A surface that mixes nonpolar side chains with charged groups and exposed backbone poses a double problem: a binder must cover the greasy parts without stripping water from polar groups it cannot satisfy. Here that surface belongs to an SCP2 sterol-binding domain-containing protein from Anaerolinea sp., and the binder is a 113-residue nanobody. All structures and binding outcomes below are computed predictions, not measurements.

Target sequence: MQEPEKNRITQILLQAFQPEKAGAIKAVIQVELSGMNGGNYYLRIENGHLEGGEGRVEKPHLTLVSDMQTLMDILQKKSDPMNAFFQGRLQVKG

Starting nanobody: DVQLQASGGGSVQAGGSLRLSCVASQNLLIFPSMGWYRQVPGSQRERVALIGIARIEYAGSVEGRFTISRDNAKNSIYLQMNNLKPEDSAVYYCRAYLFRSYWGQGTQVTVSS

Computed backbone of the complex, before any changes:
Amino acid sequence: MQEPEKNRITQILLQAFQPEKAGAIKAVIQVELSGMNGGNYYLRIENGHLEGGEGRVEKPHLTLVSDMQTLMDILQKKSDPMNAFFQGRLQVKG
Amino acid sequence: DVQLQASGGGSVQAGGSLRLSCVASQNLLIFPSMGWYRQVPGSQRERVALIGIARIEYAGSVEGRFTISRDNAKNSIYLQMNNLKPEDSAVYYCRAYLFRSYWGQGTQVTVSS
């Protein structure tokens, strides 16, 4: 069950990070999710394509830190990303 | 609230130059993508120039004439626009991206023949 659950989380991240609106950038983003079903994930963005996977990357361009509920609230438009950032529920390390 | 304040627009003759500035209320390093878009009435907003963490990208119509840059110490991005043409006339918007787009107020650029 761990593999399908990790794939679901990866798909949630892919949906939350809208590659066409991010622009045609090339970056590796580390995502650290806390909580019961958390973990380390990465997003790889290249020219409008977005890949994701489980694990840590050695030299990410940016690290996002959040719990799963905050990410879900952002995806469901229940929370604004910048408000989450100001409230400390979303951290951005570069 | 993120605030993006764009300035530097104005009227100029074709062949002239303008420099747009966009000042953010936040440290720019939190945004994986920032850039400039432009819009004429009745059309969709179009991408002009993007500056990401490791990459800069231009629309083909402005490449070689426009230069985007970033000054993280001043929380600012800039758009240097050289050899301006009447078709560059538009309202220019600064945009920052973190899961969603955050837009500044527009600044009008008008290029006369």

Numbering is sequential along each chain and follows no antibody scheme. Substitutions are always in the nanobody, and each variant is built on and compared with the current lead, initially the starting design.

## Variant 1: L98I/Y102W

In CDR3, L98 grazes target P81, M82, L90 and V92, while Y102 lies against target D80 and M82, hydrogen bonding to D80 and the M82 backbone. Changing both brings a large predicted loss, and no reliable complex emerges. Removing the tyrosine hydroxyl or moving the leucine's branch point could be responsible; the two cannot be separated.

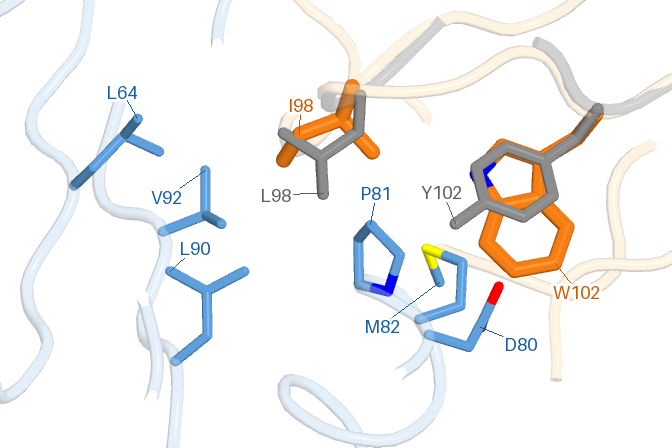
L98I/Y102W laid onto the earlier pose near target D80, P81, M82 and L90, with old side chains gray, new ones orange and target residues blue. Here and below, any dashes link polar atoms that lie close in one sampled model; the text goes by what most predictions agree on, which may be fewer bonds.

## Variant 2: P32F/Y97E

P32 in CDR1 contacts target F17. Y97 in CDR3 covers target K21 and A22 and hydrogen bonds to the Q18 backbone. The pair is predicted to impair binding severely, leaving the pose uncertain. Glutamate might pair with K21, but it cannot replace the ring's surface, and the bulkier residue at 32 may also contribute.

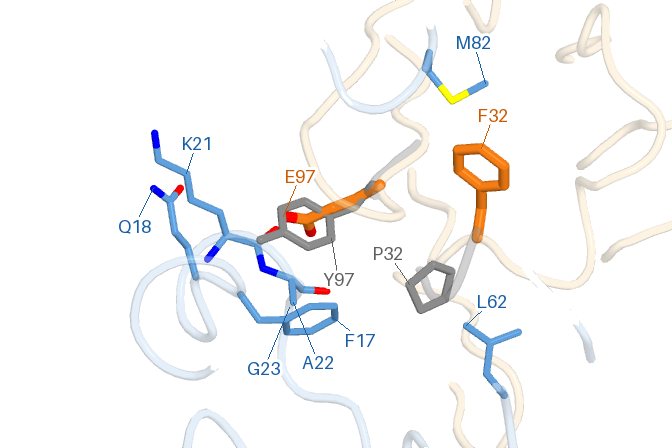
P32F/Y97E laid onto the earlier pose near target F17, Q18, K21 and A22.

## Variant 3: R55F/Y102R

R55 in CDR2 rests against target K26, and Y102 engages target D80 and M82. This variant is expected to hurt badly and cannot be placed with confidence. Arginine looks like a natural partner for D80, but any such benefit apparently fails to offset losing the tyrosine, putting a ring at 55, or both.

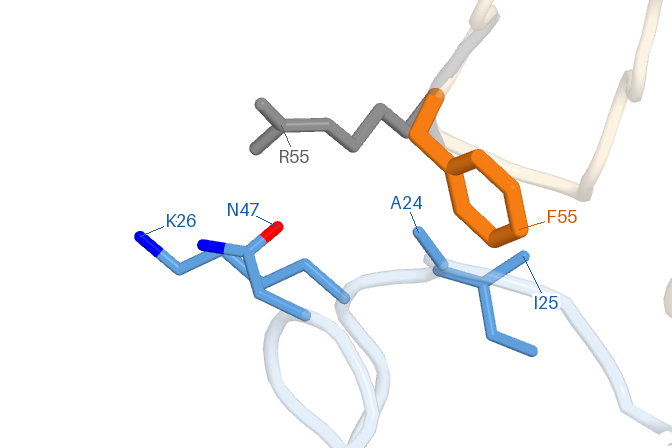
R55F laid onto the earlier pose near target A24, I25, K26 and N47.

## Variant 4: F99M

F99 in CDR3 sits among target A16, F17, L64, I74 and P81. Methionine gives a predicted loss, with no dependable binding geometry. Although still nonpolar, a flexible chain probably fills this hydrophobic pocket less well than a broad, rigid ring.

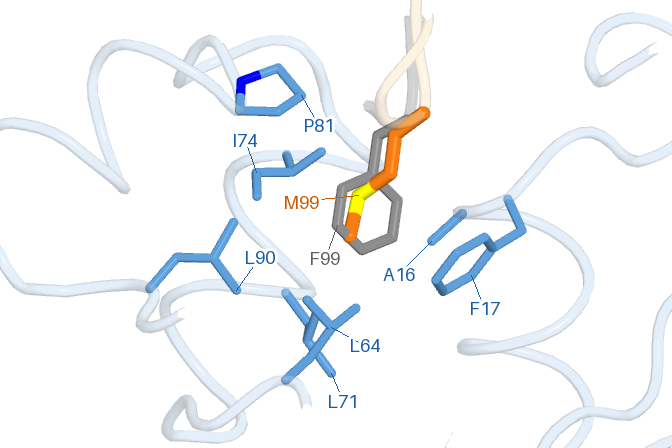
F99M among target A16, F17, L64, I74 and P81.

## Variant 5: R55N

This substitution shortens the CDR2 residue lying against target K26. Predicted binding is about unchanged, so the current lead stays. N55 hydrogen bonds to the backbone of target A24 and K26 and contacts I25 and K26, while nanobody L50 and A54 reach target I25 and H61, respectively. However, nanobody E57 loses its own bond to A24, which may cancel the benefit.

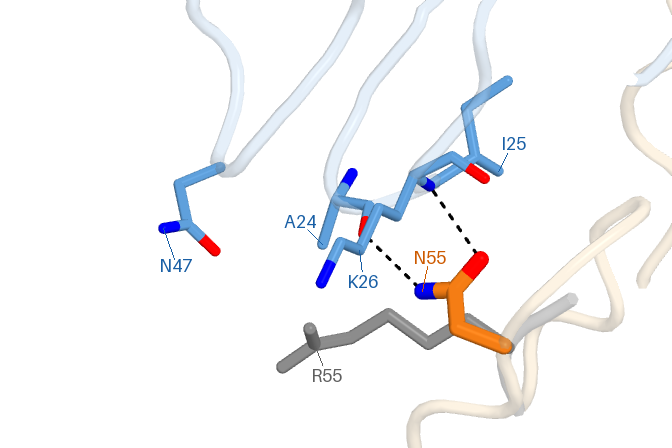
R55N beside target A24, I25 and K26.

## Variant 6: R100I

R100 in CDR3 hydrogen bonds to the backbone of target I74 and lies along K77 and P81. A large predicted loss follows, and the complex is no longer well defined. Isoleucine has neither arginine's reach nor its hydrogen bond donors, so it probably suits this partly polar edge poorly.

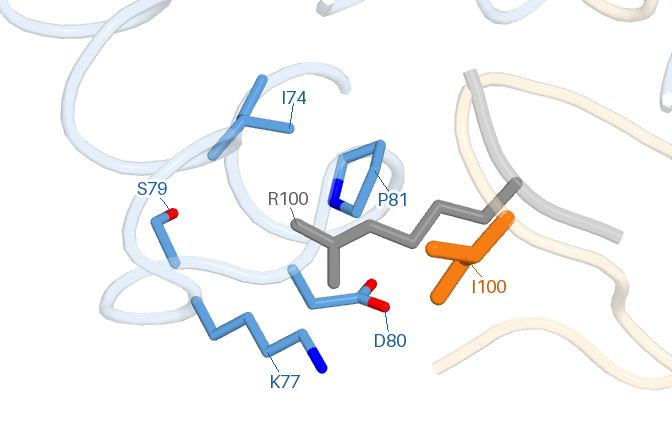
R100I near target I74, K77 and P81.

## Variant 7: I53Y/E57S

In CDR2, I53 contacts target H61, and E57 touches target A24 and hydrogen bonds to its backbone. Together the substitutions are predicted to improve binding, and both enter the current lead. Y53 spreads across target A27, H61 and L62, whereas S57 only brushes A24, and nanobody Q26 loses contact with target F86. The ring's wider coverage is a plausible explanation, but neither substitution is tested alone.

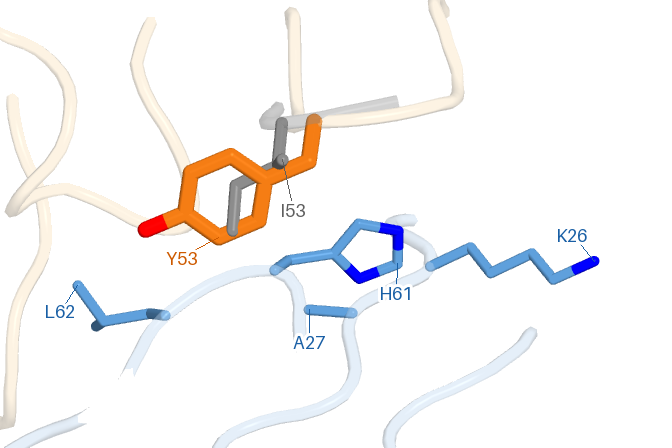
I53Y beside target A27, H61 and L62.

## Variant 8: R55N

In the new lead, R55 forms a salt bridge with target E46 and a hydrogen bond with N47. Asparagine is now expected to hurt, and is not kept. It contacts target I25 and K26 and bonds to the K26 backbone, while nanobody Q26, L50 and S57 gain contacts with target F86, I25 and A24, respectively. These seem too little to repay the lost charge pair.

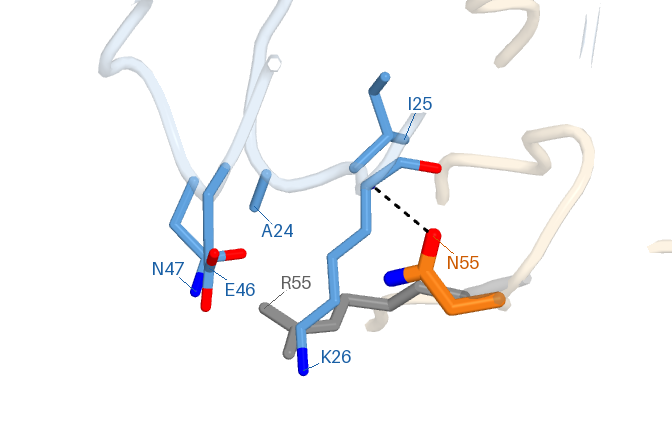
R55N near target I25, K26, E46 and N47.

## Variant 9: Y53F/R95Q

Y53 covers target A27, H61 and L62, and R95 in CDR3 hydrogen bonds to the backbone of target K21. The result is a large predicted loss without a trustworthy pose. Phenylalanine preserves the ring, which casts suspicion on glutamine being too short to reach K21, though the missing hydroxyl could matter too.

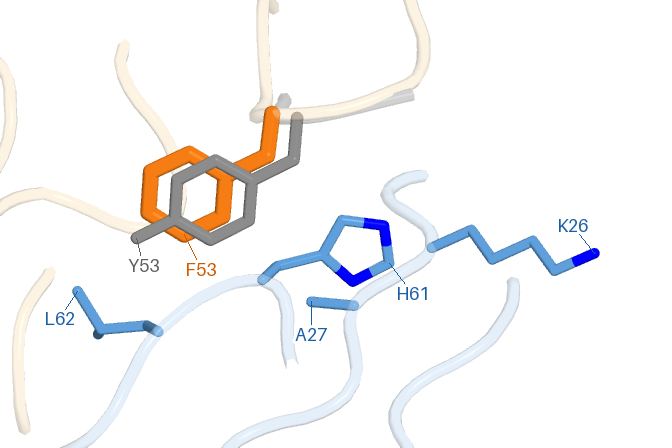
Y53F beside target A27, H61 and L62.

## Variant 10: L98F

In the current lead, L98 only skims target L64, P81 and M82. Phenylalanine yields a predicted gain and is carried forward. It sits firmly against those residues and target L90, while nanobody F99 also reaches L90 and L50 meets target I25. The larger ring appears to fill nonpolar space that leucine leaves open.

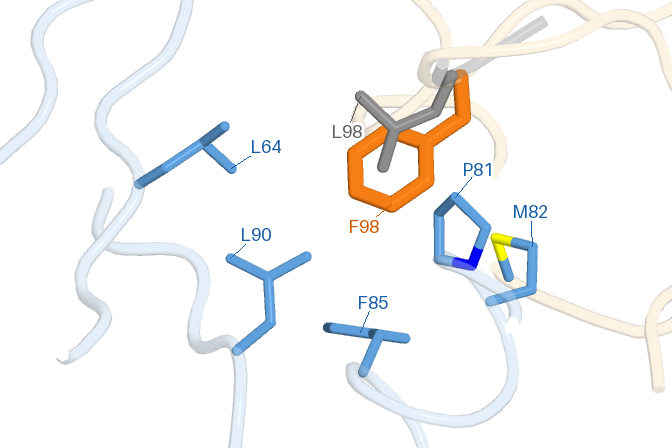
L98F among target L64, P81, M82 and L90.

## Variant 11: L29I

Nanobody L29, in CDR1, makes marginal contact with target L62. Its isomer leaves predicted binding essentially level and is not adopted. The isoleucine merely grazes target H61 and L62, suggesting that this position is too peripheral for branching to matter.

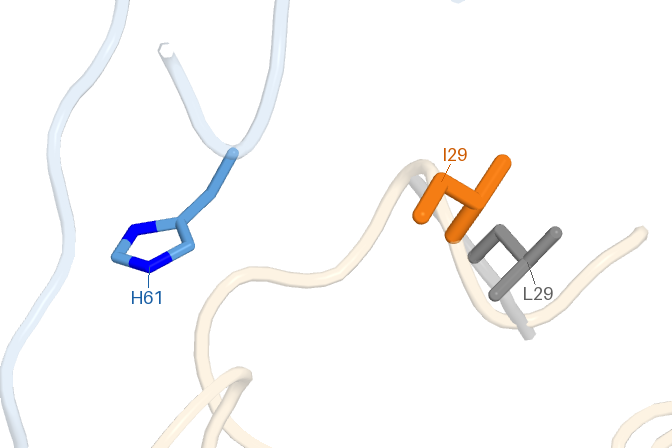
L29I near target H61.

## Variant 12: R55N

With F98 in place, R55 touches target I25 and hydrogen bonds to N47, but lacks the salt bridge to E46. This time the substitution is expected to help, and N55 joins the current lead. Its amide bonds to the backbone of target A24 and K26, and the residue nestles against I25 and K26.

The differing outcomes of R55N may reflect what is surrendered each time: E57's backbone bond in variant 5, a salt bridge in variant 8, and neither here.

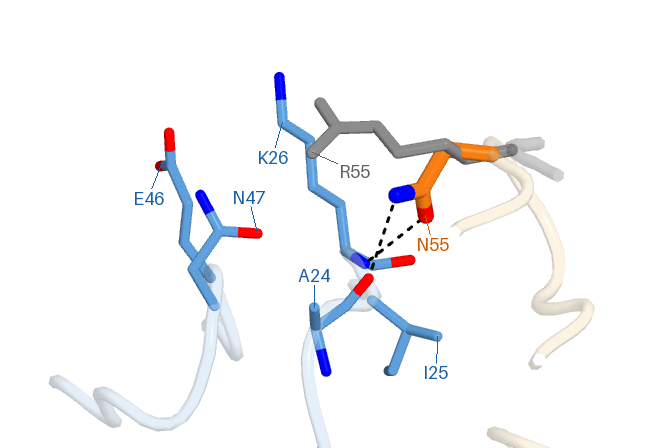
R55N near target A24, I25, K26 and N47.

## Variant 13: Q26V

Nanobody Q26, in CDR1, lightly touches target M82 and F85. Valine makes no appreciable difference to predicted binding, and glutamine stays. V26 does settle against target M82 and F86, but a small nonpolar contact at the rim may add little.

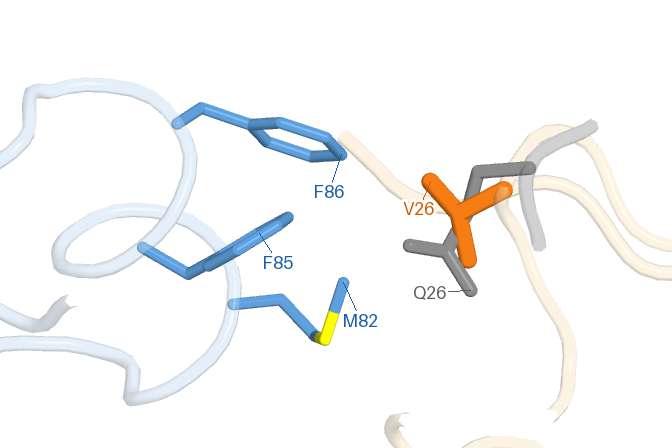
Q26V near target M82, F85 and F86.

## Variant 14: Y53Q

This substitution removes the CDR2 ring spanning target A27, H61 and L62. It is predicted to impair binding. Q53 retains only H61, and new contacts from nanobody P32 to target L62 and nanobody A54 to target K26 do not compensate. A narrow polar side chain seems to cover this patch less effectively than tyrosine.

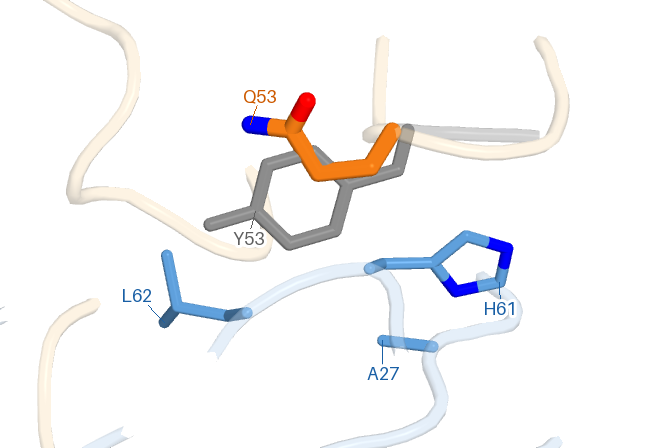
Y53Q beside target A27, H61 and L62.

## Variant 15: P32W

P32 now sits just within reach of target I25, A27, I29 and L62. With tryptophan the prediction is about the same, and proline is retained. W32 contacts target F17 and I29, while nanobody F99 trades target L90 for L75, so packing may be redistributed more than improved. A large ring can evidently fit here, which hints that Y97E is the costlier half of variant 2, although that lead differs.

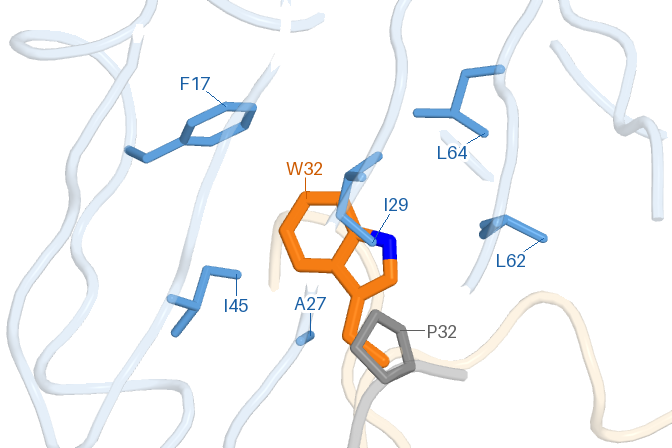
P32W among target F17, A27, I29 and L62.

## Variant 16: F98Y

F98 is enclosed by target L64, P81, M82 and L90. Adding a hydroxyl causes a large predicted loss, and no convincing pose remains. The likely cost is crowding, or burying a polar group where no hydrogen bond partner is available.

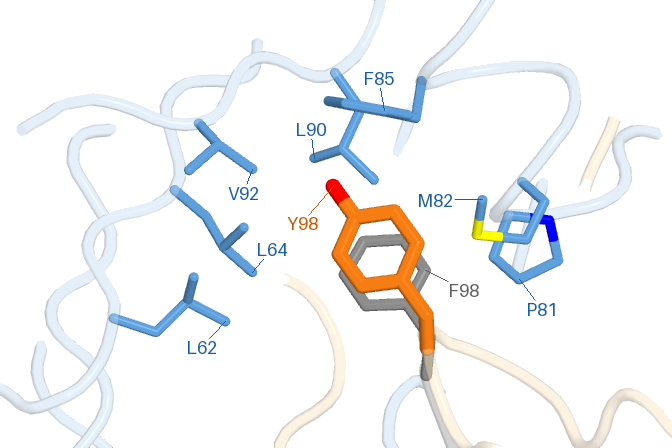
F98Y laid onto the earlier pose among target L64, P81, M82 and L90.

## Variant 17: R95M/F99M

R95 bonds to the backbone of target K21, and F99 contacts target A16, F17, L64, L71, I74, P81 and L90. The two methionines are expected to hurt greatly. M95 makes no stable target contact. M99 gains a backbone-to-backbone hydrogen bond with target Q18 but loses L64, L71 and L90. Elsewhere, nanobody Q26 gains target M82 and Y53 loses target A27. The emptier pocket is consistent with variant 4, while the share due to R95M is unknown.

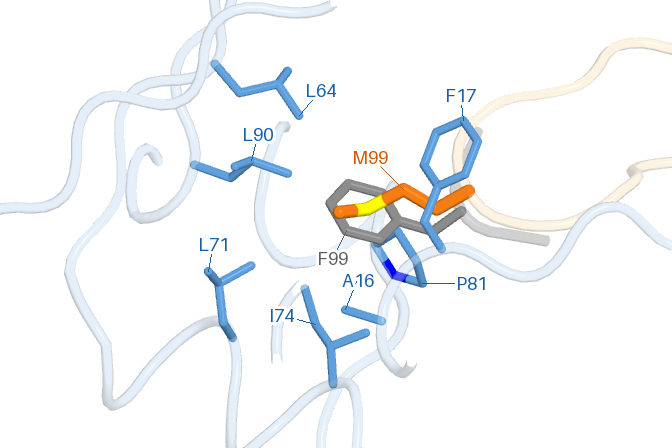
F99M among target A16, F17, L64, L71, I74, P81 and L90.

## Variant 18: G52M

G52 in CDR2 makes only faint contact with target I25. Giving it a side chain is predicted to impair binding sharply. M52 does contact I25, and nanobody F98 gains target V92, but nanobody S33 loses its bond to the target A22 backbone and L50 loses target G23 and I25. Methionine probably wedges the target's loop away from these neighbours.

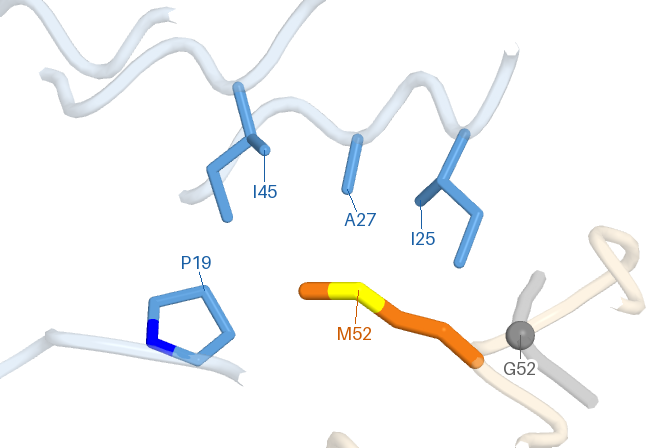
G52M near target P19, I25, A27 and I45.

## The final design

The best design overall is variant 12, carrying I53Y/R55N/E57S/L98F. Its modelled interface is confident, and it shows a large predicted gain over the start.

Final nanobody: DVQLQASGGGSVQAGGSLRLSCVASQNLLIFPSMGWYRQVPGSQRERVALIGYANISYAGSVEGRFTISRDNAKNSIYLQMNNLKPEDSAVYYCRAYFFRSYWGQGTQVTVSS

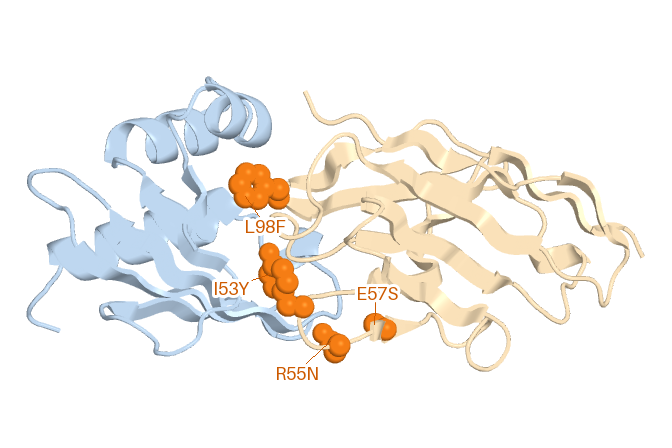
The whole final complex, with the target pale blue, the nanobody pale orange and side chains that differ from the start as orange spheres.

## What this target wants

The predictions favor phenylalanines at nanobody positions 98 and 99, filling the hydrophobic region lined by target F17, L64, L71, I74, P81, M82 and L90. Tyrosine suits position 53, over target A27, H61 and L62. Nanobody V2, I30 and F31 also cover target M82, though they are never varied.

Around this core, the models favor polar side chains that reach target backbone: S33 to A22, R95 to K21, Y97 to F17, and N55 to A24 and K26. The advantage of N55 appears only in the background containing Y53, S57 and F98. Nanobody Y102 engages target D80 and M82. R95, Y97 and Y102 are changed only in pairs, so their individual importance is inferred. Arginine is preferred to isoleucine at 100 in the starting design, although in the final model it retains only its contact with target P81.

The predictions argue against a hydroxyl on the ring at 98, methionine at 99, glutamine at 53 and added bulk at 52, where glycine seems to let the target's loop lie close. Single substitutions at nanobody positions 26, 29 and 32 are tolerated but offer no predicted gain.